The target is a bacterial rhodanese-related sulfurtransferase.

Target sequence: MSNLLTSLQNWYKSKCDGVWEHSYGIEIDTLDNPGWRVSLSGENNKKNINIFLERSDKNWVSIKADSNEFVAYGGIDNLDEMLHHALIWIKNEKIVLDD

Starting minibinder: SKKREQRLVRIFLALNAIIRRLKAAGQEEVAEEAREIKKLAFDVIEGKAPSIKETLEEVRDRVKEVLENNGNLPEDVREKLKELIEAVEKEIAQ

Predicted starting complex, target first:
């Protein structure tokens, strides 16, 4: 069993405070092309991600994340890869350099 | 809507196929331009485009520019680009 599910559960648990979860969370949906959509919302100060890979009709990812949300689309074979990038995003904060 | 999202994903997949074919043909610079166009389409899918219509018009216009500025493209890529323009125009008309 992959640690991906436990890590996503722990992230969600760490964010819930009685208020946050009414506006934010994680969504995993299917597409009819076929494929997947994964989104995580409600963060701050995370590093940007721009990953666009066009390997084949069934094997592709298009991932864009900013400081606050992660949005990924991918092919039928790509769910595990998409979730892995989401976990990288959760862990990667922007480095703020003061003078 | 969910139906619009699915139609936009189909445009996205068409761009993916064009990019793969361009890279296979050694047209790396044109493939990078197509990837930039794909990023514009992704802004619409995410709901982050300031105007859906204007952004799709830019997608259409830039695909037309790829056709106009690159006379050496493989014929199958040229046909796919034309089909893509038609698909984007149909979406603009929604």
């Amino acid at each position: 069993m992959s640690n991906l599910l436990t890590s996503l559960q722990n992230w969600y648990k760490s964010k819930c405070d009685g208020v946050w979860e009414h506006s934010y969370g994680i969504e995993i949906d299917t597409l009819d092309n076929p494929g997947w959509r994964v989104s995580l919302s409600g963060e701050n100060n995370k590093k940007n991600i721009n990953i666009f890979l066009e390997r084949s009709d069934k094997n592709w990812v298009s991932i864009k994340a900013d400081s606050n949300e992660f949005v990924a689309y991918g092919g039928i074979d790509n769910l595990d890869e998409m979730l892995h990038h989401a976990l990288i995003w959760i862990k990667n904060e922007k480095i703020v350099l003061d003078d | 809507s969910k139906k619009r999202e699915q139609r936009l994903v189909r445009i996205f997949l068409a761009l993916n196929a064009i990019i793969r074919r361009l890279k296979a043909a050694g047209q790396e610079e044109v493939a990078e331009e197509a990837r930039e166009i794909k990023k514009l389409a992704f802004d619409v899918i995410e709901g982050k485009a300031p105007s859906i219509k204007e952004t799709l018009e830019e997608v259409r216009d830039r695909v037309k520019e790829v056709l106009e500025n690159n006379g050496n493209l493989p014929e199958d890529v040229r046909e796919k680009l034309k089909e893509l323009i038609e698909a984007v125009e149909k979406e603009i008309a929604q």

Every structure described here, and every gain, loss or lack of change, was computed rather than measured.

## Mutant 1: p.Gln6Tyr

The edit p.Gln6Tyr was predicted to be harmful relative to the template, meaning the best design so far. On helix 1, binder Gln6 had rested against target Asp32 and hydrogen-bonded to its backbone. The mutant could not be placed reliably, perhaps because a rigid aromatic ring could not mimic the slimmer amide.

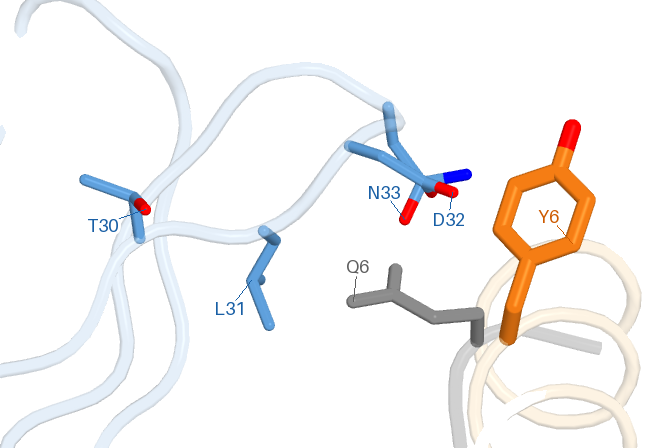
The p.Gln6Tyr mutant laid onto the template's pose near target Thr30 to Asn33, with the old side chain gray, the new one orange and target residues blue. Only one of the repeated predictions is pictured each time, with dashes for its possible hydrogen bonds; only those that persist from model to model count as bonds in the text.

## Mutant 2: p.Ile19Val/p.Ile45His

With p.Ile19Val/p.Ile45His, the modelled interaction got much weaker, and no dependable pose emerged. Binder Ile19 had touched target Glu54, while Ile45, on helix 2, had lain against target Tyr73. Polar histidine might cover that ring poorly, but this pair alone could not separate the edits.

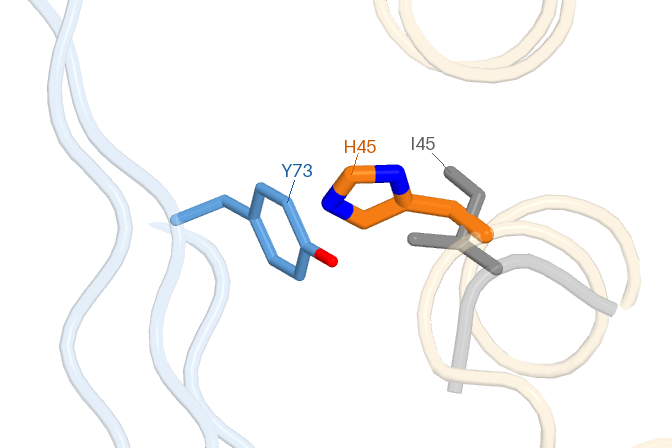
The p.Ile45His edit beside target Tyr73, overlaid on the template's pose.

## Mutant 3: p.Ile19Val

On its own, p.Ile19Val was expected to help, and this mutant became the template. Valine kept the contact with target Glu54, while binder Arg20 and Arg35 gained hydrogen bonds to the target backbone at Glu54 and Phe52, respectively. The smaller side chain may have let its neighbours settle closer. The result also implicated His45 in the previous loss.

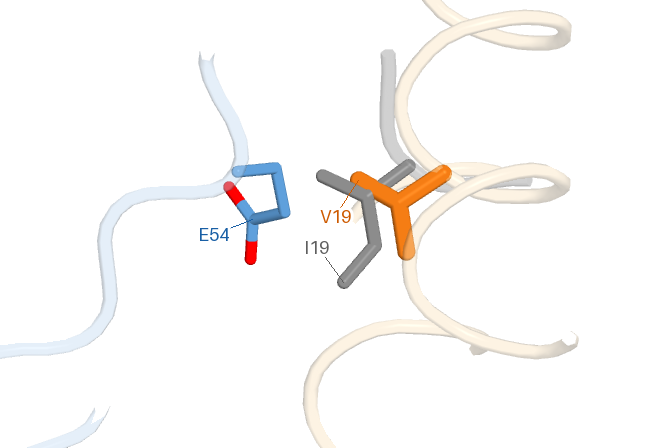
The p.Ile19Val edit next to target Glu54.

## Mutant 4: p.Leu13Ala

The truncation p.Leu13Ala was expected to hurt badly. Binder Leu13 had nestled against target Asn33 and Trp60, and with alanine the binder's placement became uncertain. A methyl group was probably too short to cover the tryptophan ring.

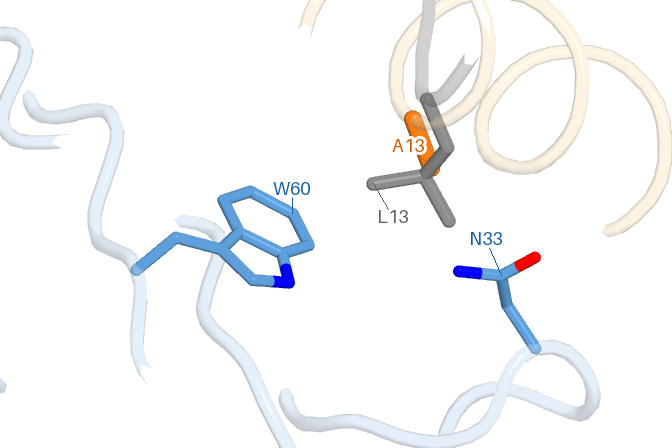
The p.Leu13Ala edit with target Asn33 and Trp60.

## Mutant 5: p.Arg10Ser

The edit p.Arg10Ser was predicted to be very harmful. It removed the salt bridge from binder Arg10 to target Asp32 and left no trustworthy pose. This particular template may have relied on that charge pair to hold helix 1 in place.

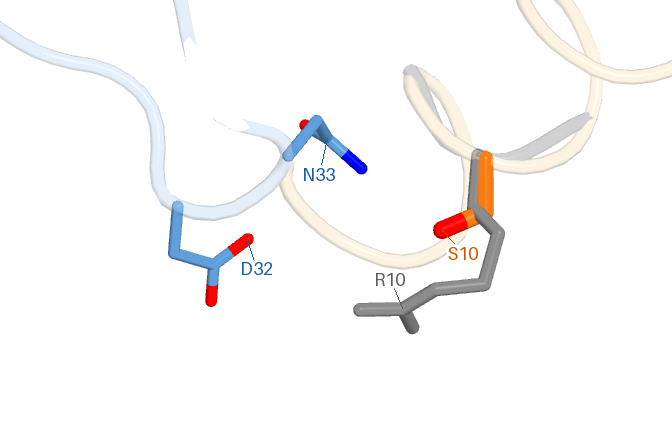
The p.Arg10Ser edit near target Asp32 and Asn33, overlaid on the template's pose.

## Mutant 6: p.Glu46Ile

The modelled interaction got much stronger with p.Glu46Ile, which was carried forward. On helix 2, binder Glu46 had touched target Lys64 and Val71 and formed a salt bridge with the lysine. Isoleucine gave up the bridge, kept both neighbours and also reached target Tyr73. Valine, a tyrosine ring and the hydrocarbon stem of lysine make a largely nonpolar patch, which apparently suited a hydrophobic partner better.

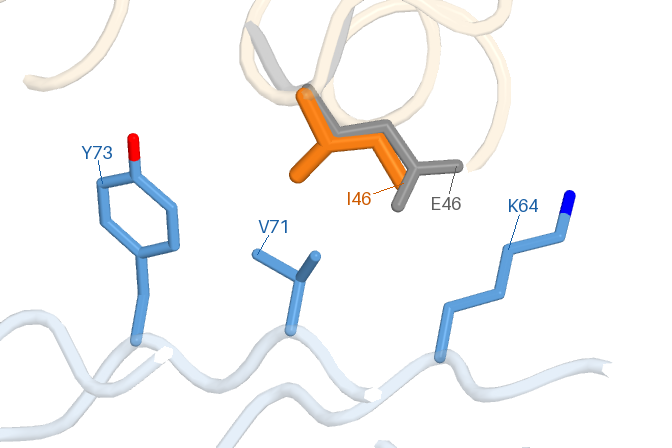
The p.Glu46Ile edit among target Lys64, Val71 and Tyr73.

## Mutant 7: p.Glu5Asp/p.Leu13Tyr

Together, p.Glu5Asp/p.Leu13Tyr were expected to hurt. Binder Glu5 had formed a salt bridge with target Arg37 and a hydrogen bond with target Tyr73, whereas the shorter aspartate held no lasting contact. Binder Tyr13 still met target Asn33 and Trp60, but nearby Val9 and Asn16 lost their packing against target Asn33 and Glu54. Lost reach, added bulk or both could have been responsible.

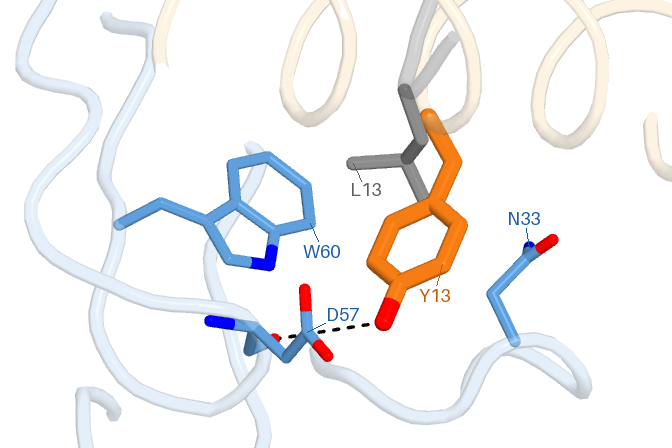
The p.Leu13Tyr edit with target Asn33, Asp57 and Trp60.

## Mutant 8: p.Gln6Leu/p.Arg10Glu

The pair p.Gln6Leu/p.Arg10Glu was predicted to be severely harmful, with no convincing placement of the binder. Both original side chains had engaged target Asp32. Leucine could not supply glutamine's hydrogen bond, and glutamate would probably repel the aspartate that arginine had attracted, though neither effect was isolated.

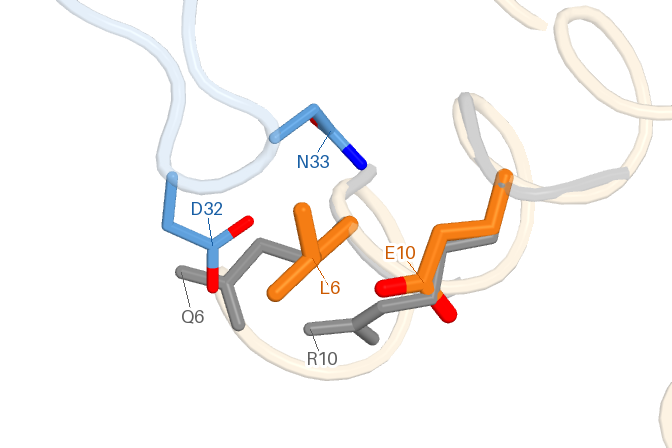
The p.Gln6Leu/p.Arg10Glu edits near target Asp32 and Asn33, overlaid on the template's pose.

## Mutant 9: p.Phe42Ile

After p.Phe42Ile, the modelled interaction got far weaker. Binder Phe42, on helix 2, had spanned target Phe52, Ser62, Lys64 and Tyr73. Of these, isoleucine reached only Phe52, and the binder adopted a different pose. The broad, flat ring seemed to be an anchor that a branched side chain could not replace, despite also being hydrophobic.

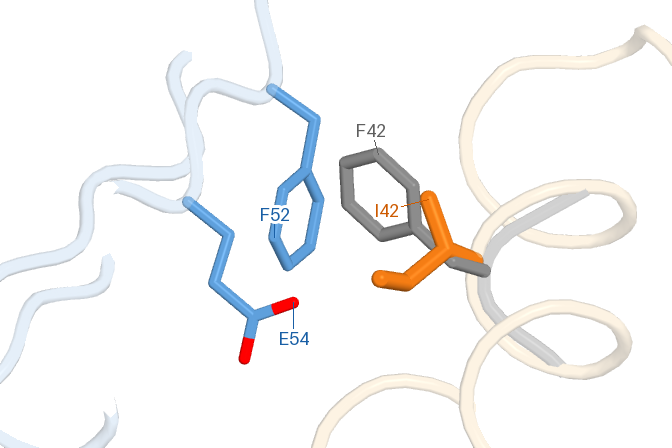
The p.Phe42Ile edit near target Phe52 and Glu54, with the old binder laid onto the new pose.

## Mutant 10: p.Gln6Asn/p.Leu13Met

The combination p.Gln6Asn/p.Leu13Met was predicted to be helpful, and both edits entered the template. Binder Asn6 kept glutamine's hydrogen bond to target Asp32 and also bonded to that residue's backbone. Binder Met13 preserved the packing against target Asn33 and Trp60. Nearby, binder Glu5 and Val9 gained contact with target Leu31, and Val9 also reached target Trp60. A shorter amide and a more flexible hydrophobic chain may jointly have seated helix 1 more snugly.

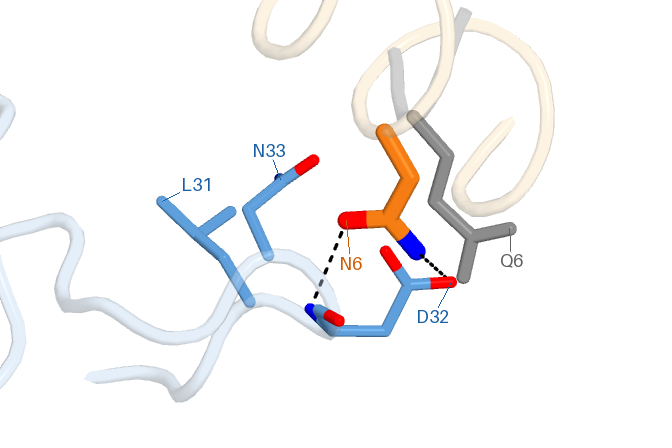
The p.Gln6Asn edit beside target Leu31, Asp32 and Asn33.

## Mutant 11: p.Arg10Ala

The edit p.Arg10Ala was predicted to be harmless but offered no gain, so the template kept arginine. Alanine lost the salt bridge to target Asp32 and only grazed target Asn33, to which binder Asn6 gained a backbone hydrogen bond. Serine had been very costly here on an earlier template. The intervening edits may have made the bridge dispensable, or alanine's greater helix propensity may have mattered.

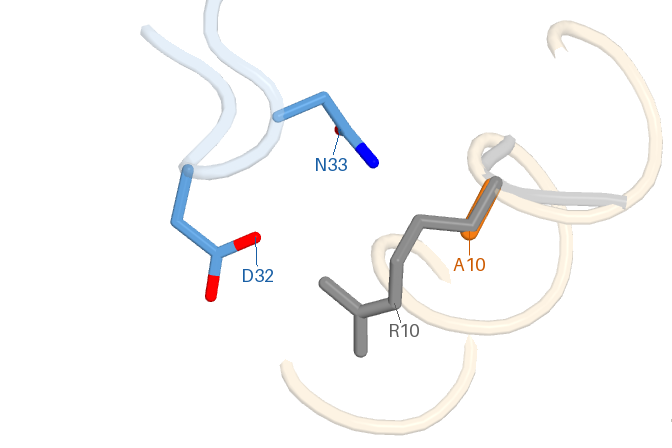
The p.Arg10Ala edit with target Asp32 and Asn33.

## Mutant 12: p.Val19Ile

The reversal p.Val19Ile left the modelled interaction about the same, and valine stayed. Isoleucine leaned on target Glu54, which valine by now only brushed, while binder Phe12 lost contact with target Phe52. These contacts did not clearly explain why valine's earlier advantage had faded.

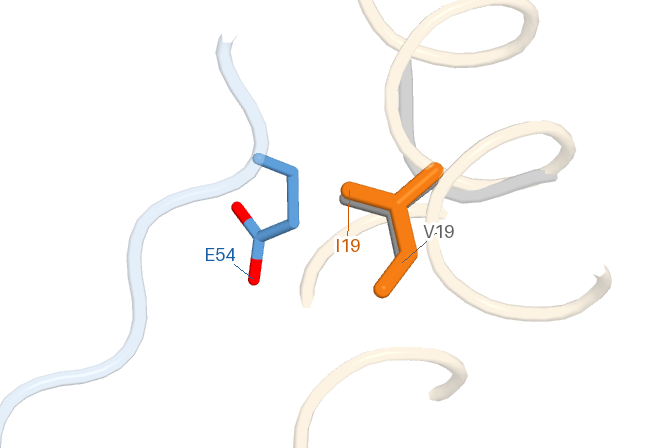
The p.Val19Ile edit beside target Glu54.

## Mutant 13: p.Arg20Tyr

Introducing p.Arg20Tyr was expected to hurt. Binder Arg20 had stretched along target Glu54, Arg55 and Ser56 and formed a salt bridge with target Asp57. Tyrosine covered much of that surface but lacked the charge. Although binder Lys23 gained a salt bridge to target Glu54, binder Glu5 and Asn6 lost some contacts farther along helix 1, suggesting that the ring disturbed how the helix sat.

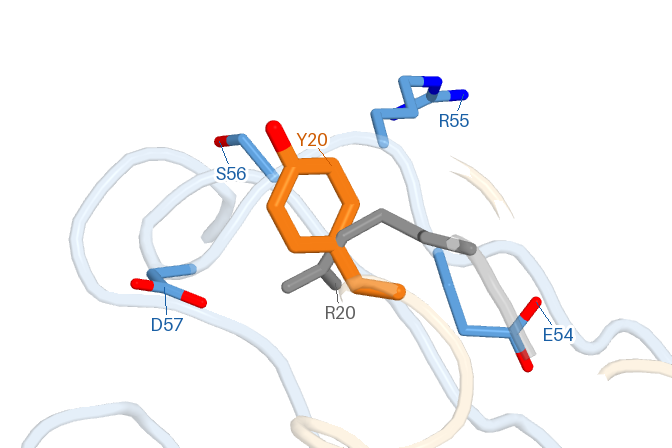
The p.Arg20Tyr edit along target Glu54 to Asp57.

## Mutant 14: p.Arg20Asn/p.Lys38Asn

The pair p.Arg20Asn/p.Lys38Asn was predicted to be roughly neutral and was not carried forward. Binder Asn20 lost the bridge to target Asp57 but hydrogen-bonded to the backbone of target Glu54. On helix 2, Asn38 gave up lysine's contacts with target Phe52 and Glu54, including a salt bridge to the latter. Binder Lys23 paired with that glutamate instead, possibly compensating.

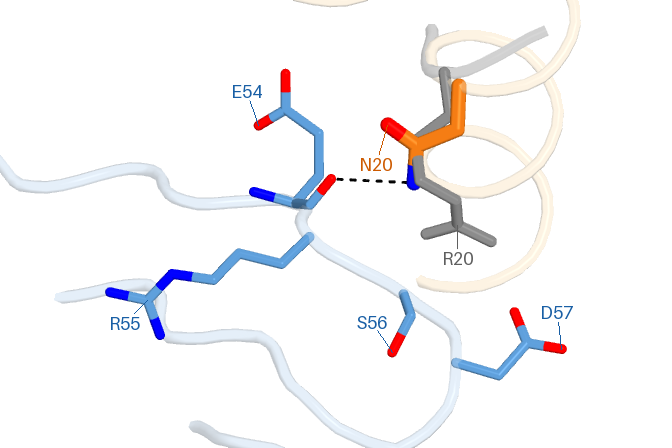
The p.Arg20Asn edit along target Glu54 to Asp57.

## Mutant 15: p.Asn16Met/p.Arg20Gly

With p.Asn16Met/p.Arg20Gly, the modelled interaction got weaker. Binder Met16 retained contact with target Glu54 and reached target Trp60, but Gly20 kept none of arginine's contacts. Binder Arg35 also lost its bonds to target Phe52 and Glu54. Glycine may have loosened the helix, although crowding by methionine could not be excluded.

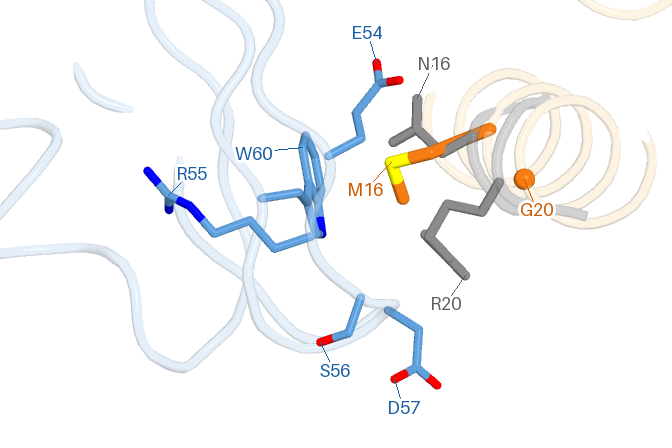
The p.Asn16Met/p.Arg20Gly edits near target Glu54 to Asp57 and Trp60.

## Mutant 16: p.Glu5Tyr/p.Arg10Asn

The edits p.Glu5Tyr/p.Arg10Asn were predicted to be harmful. Binder Tyr5 and Asn10 hydrogen-bonded to target Tyr73 and Asn33, respectively, but the salt bridges to target Arg37 and Asp32 disappeared. So did the bridge from binder Lys2 to target Asp29. Since this template had tolerated alanine at position 10, losing Glu5 was the likelier cause, though it was not tested alone.

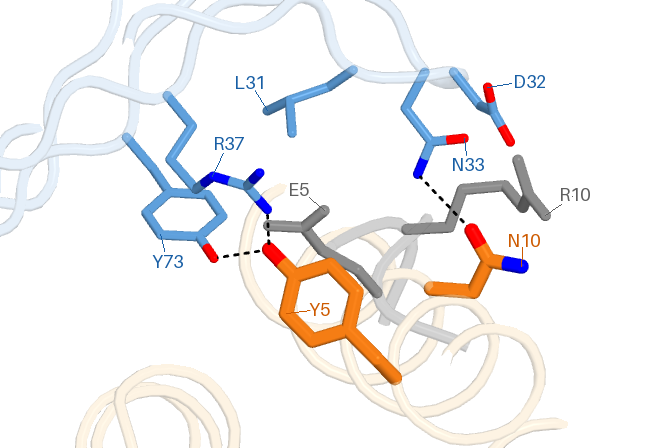
The p.Glu5Tyr/p.Arg10Asn edits with target Leu31, Asp32, Asn33, Arg37 and Tyr73.

## What the target wants from a binder

The best design overall was mutant 10, which carried p.Gln6Asn/p.Leu13Met/p.Ile19Val/p.Glu46Ile. Its interface was predicted with confidence, and its modelled interaction was much stronger than that of the starting design.

Final sequence: SKKRENRLVRIFMALNAIVRRLKAAGQEEVAEEAREIKKLAFDVIIGKAPSIKETLEEVRDRVKEVLENNGNLPEDVREKLKELIEAVEKEIAQ

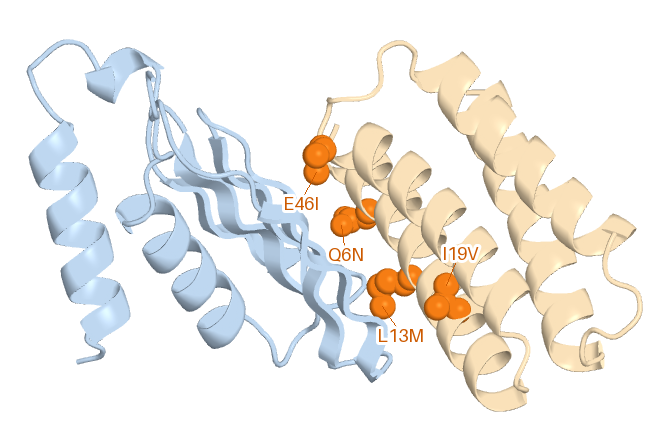
The whole final complex, with the target pale blue, the binder pale orange and side chains that differ from the start as orange spheres.

On binder helix 2, the predictions favored nonpolar coverage of the target's strands around Phe52, Lys64, Val71 and Tyr73, using an aromatic ring at position 42 and isoleucines at 45 and 46. On helix 1, they favored leucine or methionine at 13 against target Trp60, an amide at 6 for target Asp32, and glutamate at 5 to reach target Arg37. Arginine at 10 and valine at 19 mattered on earlier templates but less on the final one. Position 20 did best with arginine or, alongside another edit, asparagine.

The predictions argued against shrinking binder residues 13 or 42 and against tyrosine at 6 or 20. Histidine at 45, glutamate at 10 and glycine at 20 also appeared unfavorable, though each was seen only in a paired edit.